Researcher: Which surface of the target does this nanobody cover?

Modeller: It covers a patch of helices and the neighbouring strands on an iron dependent repressor DNA binding domain protein from Eubacteriales. The structures and binding effects are all computed, so read them as predictions, not measurements.

Researcher: The target sequence is: MIEKKEIYESGEDYLEAILMLSQTLDRVRAIDIVHKLGYSKPSVSIAMKNLKAKGFVEVIRNTITLTPKGLEIAEKMYERHKWVSEFFKTLGVPEDIATSDACKLEHHFSDETFNTLKKYFSNTEKLKNYIDSY

The starting nanobody is: EVQLVESGGGVVQPGGSLRLSCAASGFTLSNHAMYWYRQAAGIERELIASINPSGVPLYADSVKGRFTISRDNSENTMYLQMNSLRAEDTGLYYCVKIRTPKDPPSPSPLVWGQGTLVTVSS

A model of the two together, with the target as the first chain:
Amino acid sequence: MIEKKEIYESGEDYLEAILMLSQTLDRVRAIDIVHKLGYSKPSVSIAMKNLKAKGFVEVIRNTITLTPKGLEIAEKMYERHKWVSEFFKTLGVPEDIATSDACKLEHHFSDETFNTLKKYFSNTEKLKNYIDSY
Amino acid sequence: EVQLVESGGGVVQPGGSLRLSCAASGFTLSNHAMYWYRQAAGIERELIASINPSGVPLYADSVKGRFTISRDNSENTMYLQMNSLRAEDTGLYYCVKIRTPKDPPSPSPLVWGQGTLVTVSS
Repeated sequence: MIEKKEIYESGEDYLEAILMLSQTLDRVRAIDIVHKLGYSKPSVSIAMKNLKAKGFVEVIRNTITLTPKGLEIAEKMYERHKWVSEFFKTLGVPEDIATSDACKLEHHFSDETFNTLKKYFSNTEKLKNYIDSY
Repeated sequence: EVQLVESGGGVVQPGGSLRLSCAASGFTLSNHAMYWYRQAAGIERELIASINPSGVPLYADSVKGRFTISRDNSENTMYLQMNSLRAEDTGLYYCVKIRTPKDPPSPSPLVWGQGTLVTVSS
């Protein structure tokens, strides 16, 4: 059953990828997304048309940019990815596994659950003190 | 060095106007999508306006029709004209760009200015 949201997990992956590619490229094109995500050219083309129609991206002269709506989602997903990945690494998960699992999980938290996790674990002193006691 | 410096904030009565400026240095402003964020105390920041490299503006519904984003490429400066100001517009206003390889390294995907304070009060 699809949840009531404006954008699906795959759309969120695309928006996050555009933000990440912007950090490494002067301009982002569909082919850059193909190479980063490993999806087919037709799939990426369809996704960009859908994201544009919903107001998440603009495409001008083959350059893809994030709209305010798109950047809001991309930044949210980027934050979740980074936080979850670092959280897993802190628990001792190897980096490649931590990053892979963060990618899988970042789309599936409610805001309430994610924010509660961040709040509870914001005090790294608690975790450190528990570990150090042994 | 890449810098974004906001100015033009101040105290204004409801219904008043302010014009904010964002002076960019270390990069060519018109080559990037540029954004205005605002943040009131105790509230999540809000992305309120953007201008793409082609000069096309977009606005959040909360400010559409009252705020106008523009830029002056010869001065490497972006502007936010704010009209019909309301108490809910009170907050710290930031200009923002997405980080590129030419920016100093940071865990953050965004480059932020220091902010300029807008207070709308009777």

How do they meet, numbering each chain sequentially?

Modeller: The binder's CDR3 lies against the helices, around target L19, Q23 and Y78. CDR1 reaches target L66, CDR2 covers E58, T67 and P68, and the framework meets P68, L71 and E75. Each variant is compared with its parent, the best design so far.

Researcher: Does Y to F at binder position 35 bind better or worse?

Modeller: Far worse, by prediction. In CDR1, Y35 hydrogen-bonds to the backbone of target L66 and rests against L71. Phenylalanine lacks only the hydroxyl, yet no reliable pose emerges, suggesting that this bond anchors the binder.

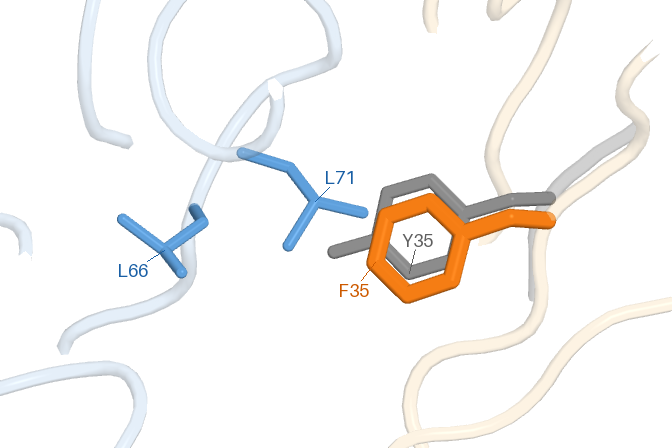
Y to F at position 35, with the old side chain gray, the new one orange, and target L66 and L71 blue. Throughout, dashed lines are the polar contacts of just the one model drawn; the text goes by what most predictions agree on, which may be fewer bonds.

Researcher: Does Y to W at position 35, with L to Q at 110, gain or lose affinity?

Modeller: It loses much of its predicted affinity, and its placement is uncertain. Tryptophan probably cannot reproduce tyrosine's bond, while glutamine replaces a CDR3 leucine lying against target E75.

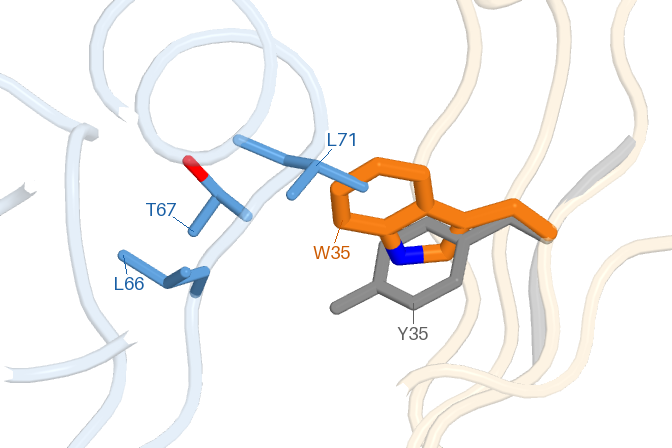
Y to W at position 35, overlaid on the parent's pose, near target L66, T67 and L71.

Researcher: Is the target held more firmly with Y to I at position 35 and L to H at 110?

Modeller: No, far less firmly, as modelled, with no dependable pose. Isoleucine offers target L66 no hydroxyl, which could suffice to explain this, so histidine's effect is unclear.

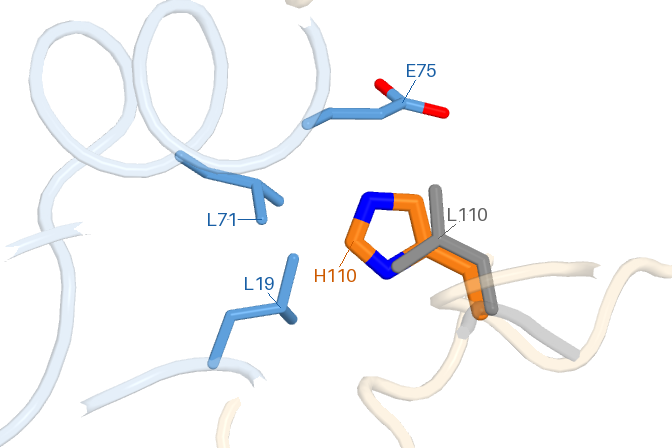
L to H at position 110, overlaid on the parent's pose, near target L19, L71 and E75.

Researcher: What happens with N to R at position 31 and S to D at 54?

Modeller: Predicted affinity rises, and this becomes the parent. N31 in CDR1 has no steady partner, and S54 in CDR2 only grazes target I60. Their replacements form salt bridges, R31 with target D26 and D54 with target R61. Binder L47 and I98 also pick up target E72 and S22, respectively. Matching charges plausibly helps, though neither mutation is isolated.

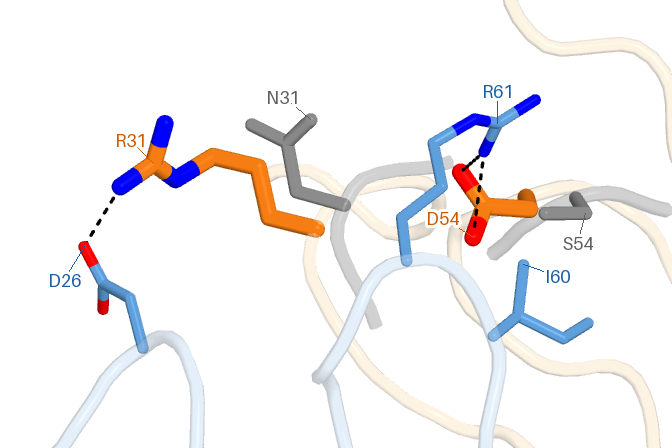
S to D at position 54 and N to R at 31, with target D26, I60 and R61.

Researcher: Does Y to K at position 35, with T to N at 100, cost anything?

Modeller: Yes, a great deal of predicted binding, and no pose is trustworthy. T100 in CDR3 merely brushes target S22 and Q23, so the likelier cause is a charge replacing the ring beside hydrophobic L66 and L71.

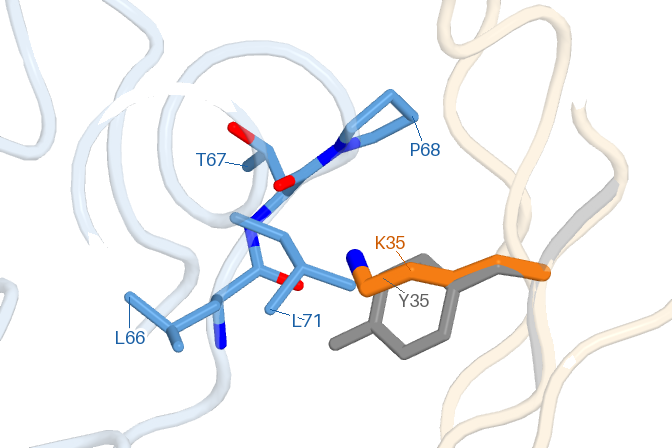
Y to K at position 35, overlaid on the parent's pose, near target L66 and L71.

Researcher: Is R to H at position 99, with P to M at 109, better or worse?

Modeller: Far worse; modelled binding drops, leaving no convincing pose. In CDR3, R99 hardly meets target Q23, whereas P109 nestles against L19 and Y78. Methionine may be too long there, or R99 may support the loop.

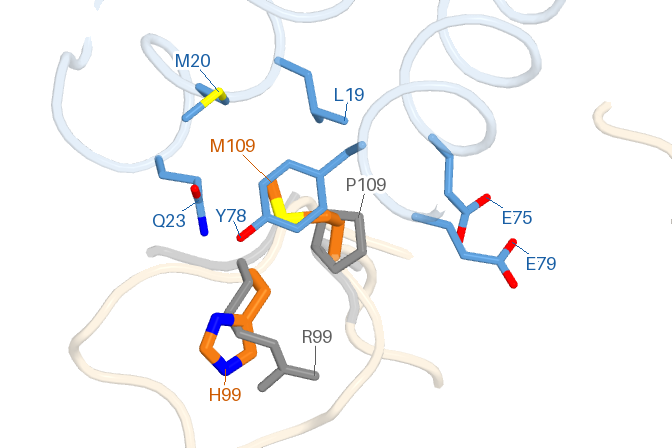
P to M at position 109 and R to H at 99, near target L19, Q23 and Y78.

Researcher: Does I to H at position 98, with P to L at 109, gain affinity or lose it?

Modeller: It is predicted to lose heavily, and cannot be placed reliably. I98 in CDR3 fits against target L19, S22, Q23 and L71. A polar ring may suit those leucines poorly, and binder L109 adds bulk nearby.

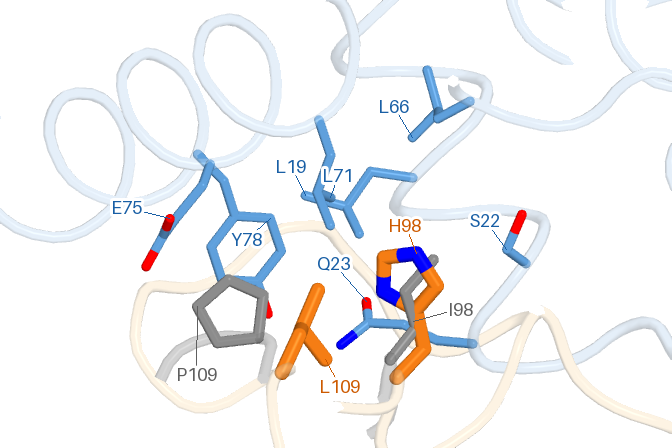
I to H at position 98 and P to L at 109, overlaid on the parent's pose, near target L19, L71 and Y78.

Researcher: Does I to L at position 98, with L to T at 110, bind more firmly?

Modeller: No, much less firmly in the prediction, with no settled pose. Leucine stays hydrophobic but branches differently, while threonine shortens the side chain touching target L71 and E75. Either could spoil the fit.

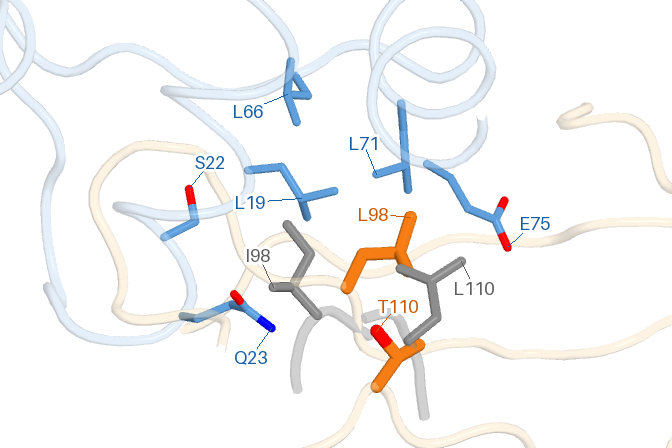
I to L at position 98 and L to T at 110, overlaid on the parent's pose, near target L19, L71 and E75.

Researcher: Describe the effect of Y to M at position 35 with P to Y at 101.

Modeller: Predicted affinity falls sharply, and the pose is unresolved. Methionine cannot donate the hydrogen bond to target L66. P101 only skims target Q23, though replacing it might reshape CDR3.

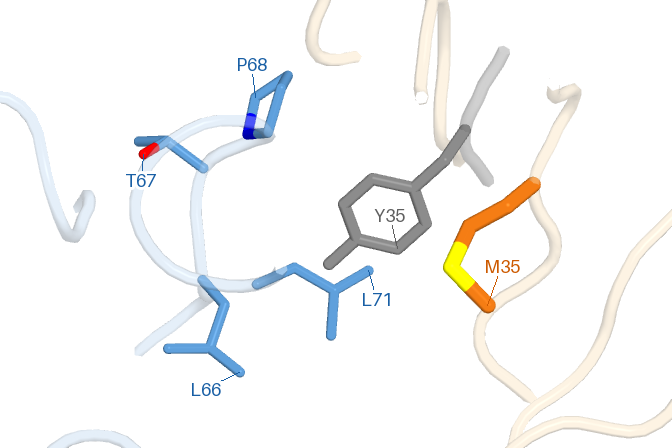
Y to M at position 35, near target L66 and L71.

Researcher: Does L to I at position 58 cost us binding?

Modeller: No, it gains predicted binding and becomes the parent. In CDR2, leucine touches target T67, whereas isoleucine also reaches target E58 and P68. Branching nearer the backbone seems to fit this surface better.

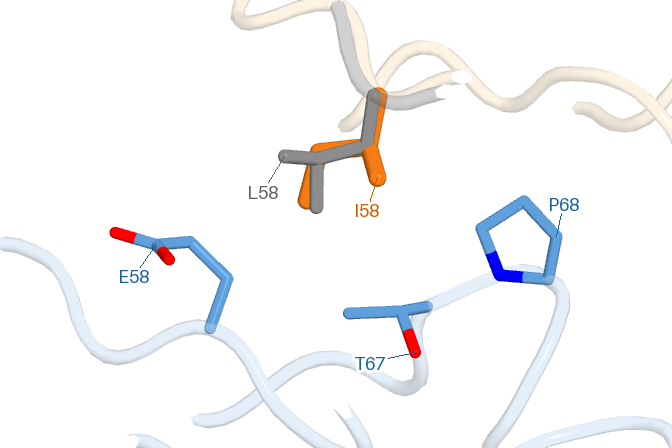
L to I at position 58, with target E58, T67 and P68.

Researcher: Is A to V at position 33 better or worse?

Modeller: Neither; predicted binding is about the same, so the parent stays. This CDR1 alanine has no steady contact. Valine reaches target T65, but binder N52 loses its contact there, perhaps an even trade.

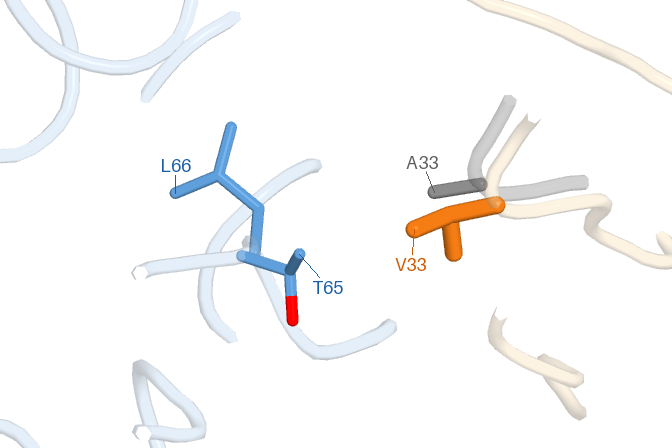
A to V at position 33, with target T65 and L66.

Researcher: Does R to N at position 31, with P to A at 109, gain or lose?

Modeller: Neither gain nor loss is predicted, and the parent stays. The salt bridge to target D26 disappears, while alanine keeps proline's contacts with target L19 and Y78. Unless the effects cancel, that bridge is dispensable and a small residue suffices at 109.

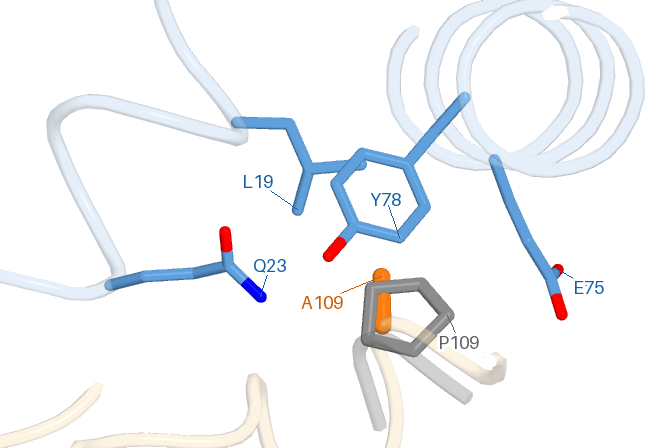
P to A at position 109, near target L19 and Y78.

Researcher: Is binding firmer with I to K at position 58 and I to L at 98?

Modeller: No, it is expected to be far weaker. K58 loses target T67, and L98 trades target Q23 for L71. Contacts with target D26 and E72 also go, despite gains by binder N52 and P101. Both variants carrying L98 fare badly, but neither isolates it.

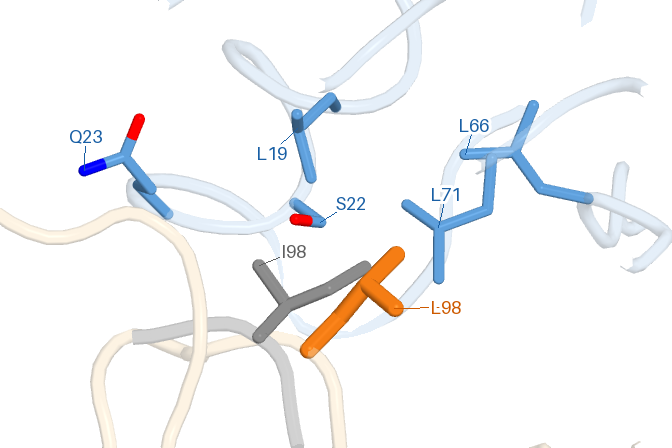
I to L at position 98, near target L19, S22, Q23 and L71.

Researcher: What follows from V to P at position 56 and P to D at 109?

Modeller: Predicted affinity falls steeply, with no credible pose. V56 leans on target I60, and proline could distort CDR2. Aspartate brings a probably unwelcome charge toward target L19 and Y78.

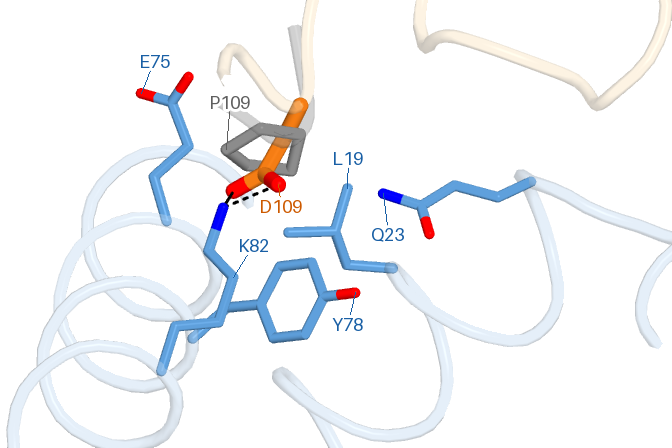
P to D at position 109, near target L19, E75 and Y78.

Researcher: Is there a cost to D to E at position 54 with I to H at 58?

Modeller: No, computed binding improves, and both carry forward. E54 rests on target I60 in place of the salt bridge to R61. H58 keeps target T67 and P68 and hydrogen-bonds to target E58, which binder V56 now touches too. Adding a bond while preserving packing may help, but the mutations' shares are unknown.

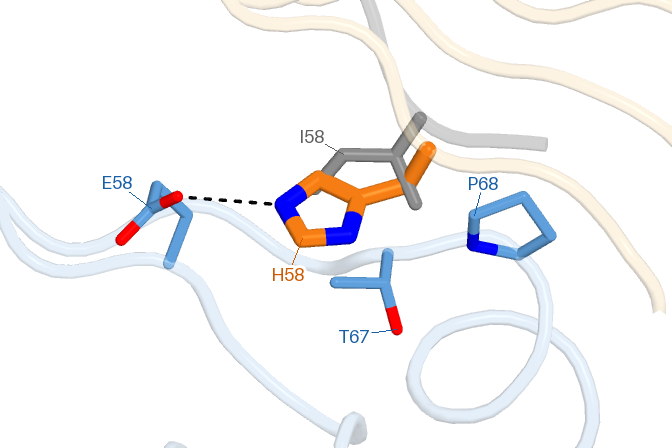
I to H at position 58, with target E58, T67 and P68.

Researcher: Does H to R at position 58 bind better or worse?

Modeller: Worse; predicted binding drops. Arginine keeps the same partners and forms a salt bridge with target E58. Elsewhere polar contacts appear, but packing on target T65, L66 and E72 is lost. The longer side chain may shift the binder enough to outweigh the charge pairing.

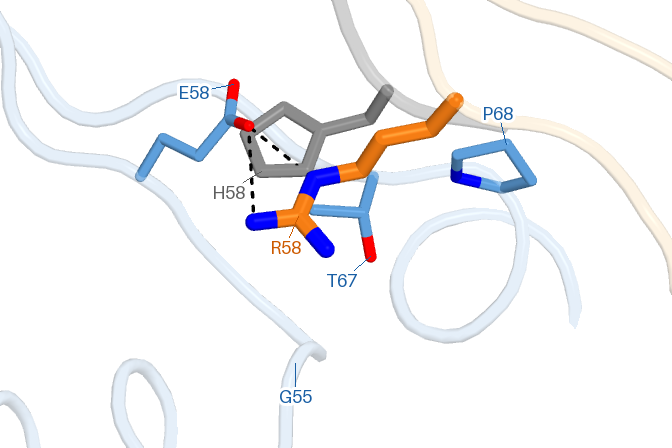
H to R at position 58, near target E58, T67 and P68.

Researcher: Does I to T at position 98, with P to S at 101, gain or lose affinity?

Modeller: A large loss is predicted. Smaller, polar T98 keeps target L19 but gives up S22 and Q23. S101 gains a backbone-to-backbone hydrogen bond with target Q23, apparently too little to compensate.

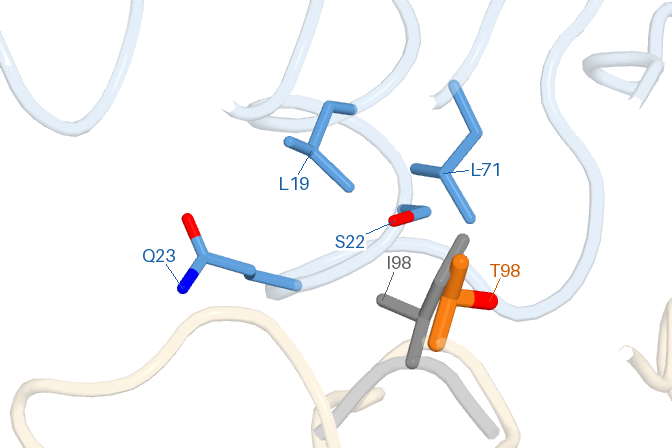
I to T at position 98, near target L19, S22 and Q23.

Researcher: Does N to T at position 52, with T to H at 100, hold the target more firmly?

Modeller: No, far less firmly as modelled, and in a different pose. N52 in CDR2 lies against target T65, whereas threonine only grazes I60. H100 lacks even threonine's light touch on target S22 and Q23. These small contact changes do not explain so large a drop.

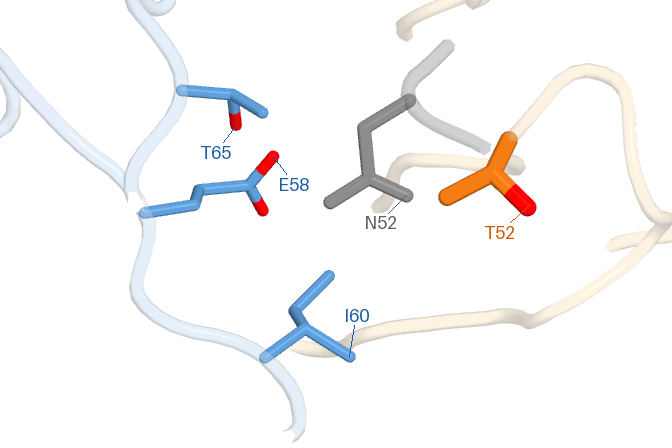
N to T at position 52, with target E58, I60 and T65.

Researcher: Which design is best overall?

Modeller: The one carrying N to R at position 31, S to E at 54 and L to H at 58, predicted to bind far better than the start, with a confidently modelled interface.

Its sequence is: EVQLVESGGGVVQPGGSLRLSCAASGFTLSRHAMYWYRQAAGIERELIASINPEGVPHYADSVKGRFTISRDNSENTMYLQMNSLRAEDTGLYYCVKIRTPKDPPSPSPLVWGQGTLVTVSS

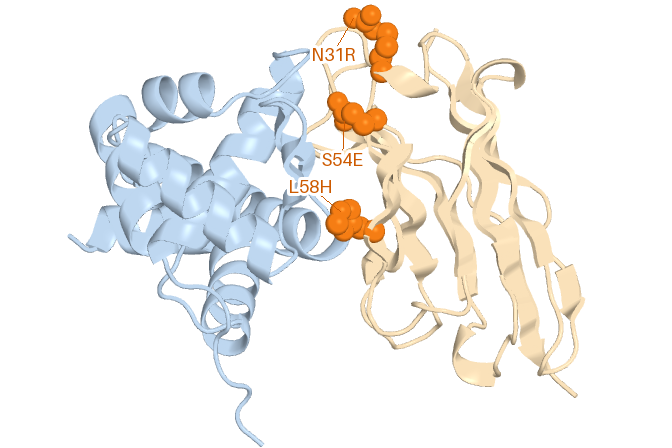
The final complex, with the target pale blue, the binder pale orange and side chains differing from the start as orange spheres.

Researcher: What does this target want from a binder?

Modeller: The predictions favor tyrosine at 35, bonding to the backbone of target L66. Against the helices, they favor isoleucine at 98, compact proline or alanine at 109, and leucine at 110, although that evidence comes from paired mutations. Framework Y37 and R45 bond to target E75, and L47 covers P68, L71 and E72, but no variant tests them.

CDR2 offers room for tuning. The preferred combination is H58, which both packs and hydrogen-bonds, with E54 against target I60, retaining N52 and V56.

The predictions argue against replacing Y35, reshaping I98, or putting bulk or charge at 109. Long, positive side chains at binder position 58 also look unpromising, even opposite a glutamate: an extra salt bridge need not mean a better fit.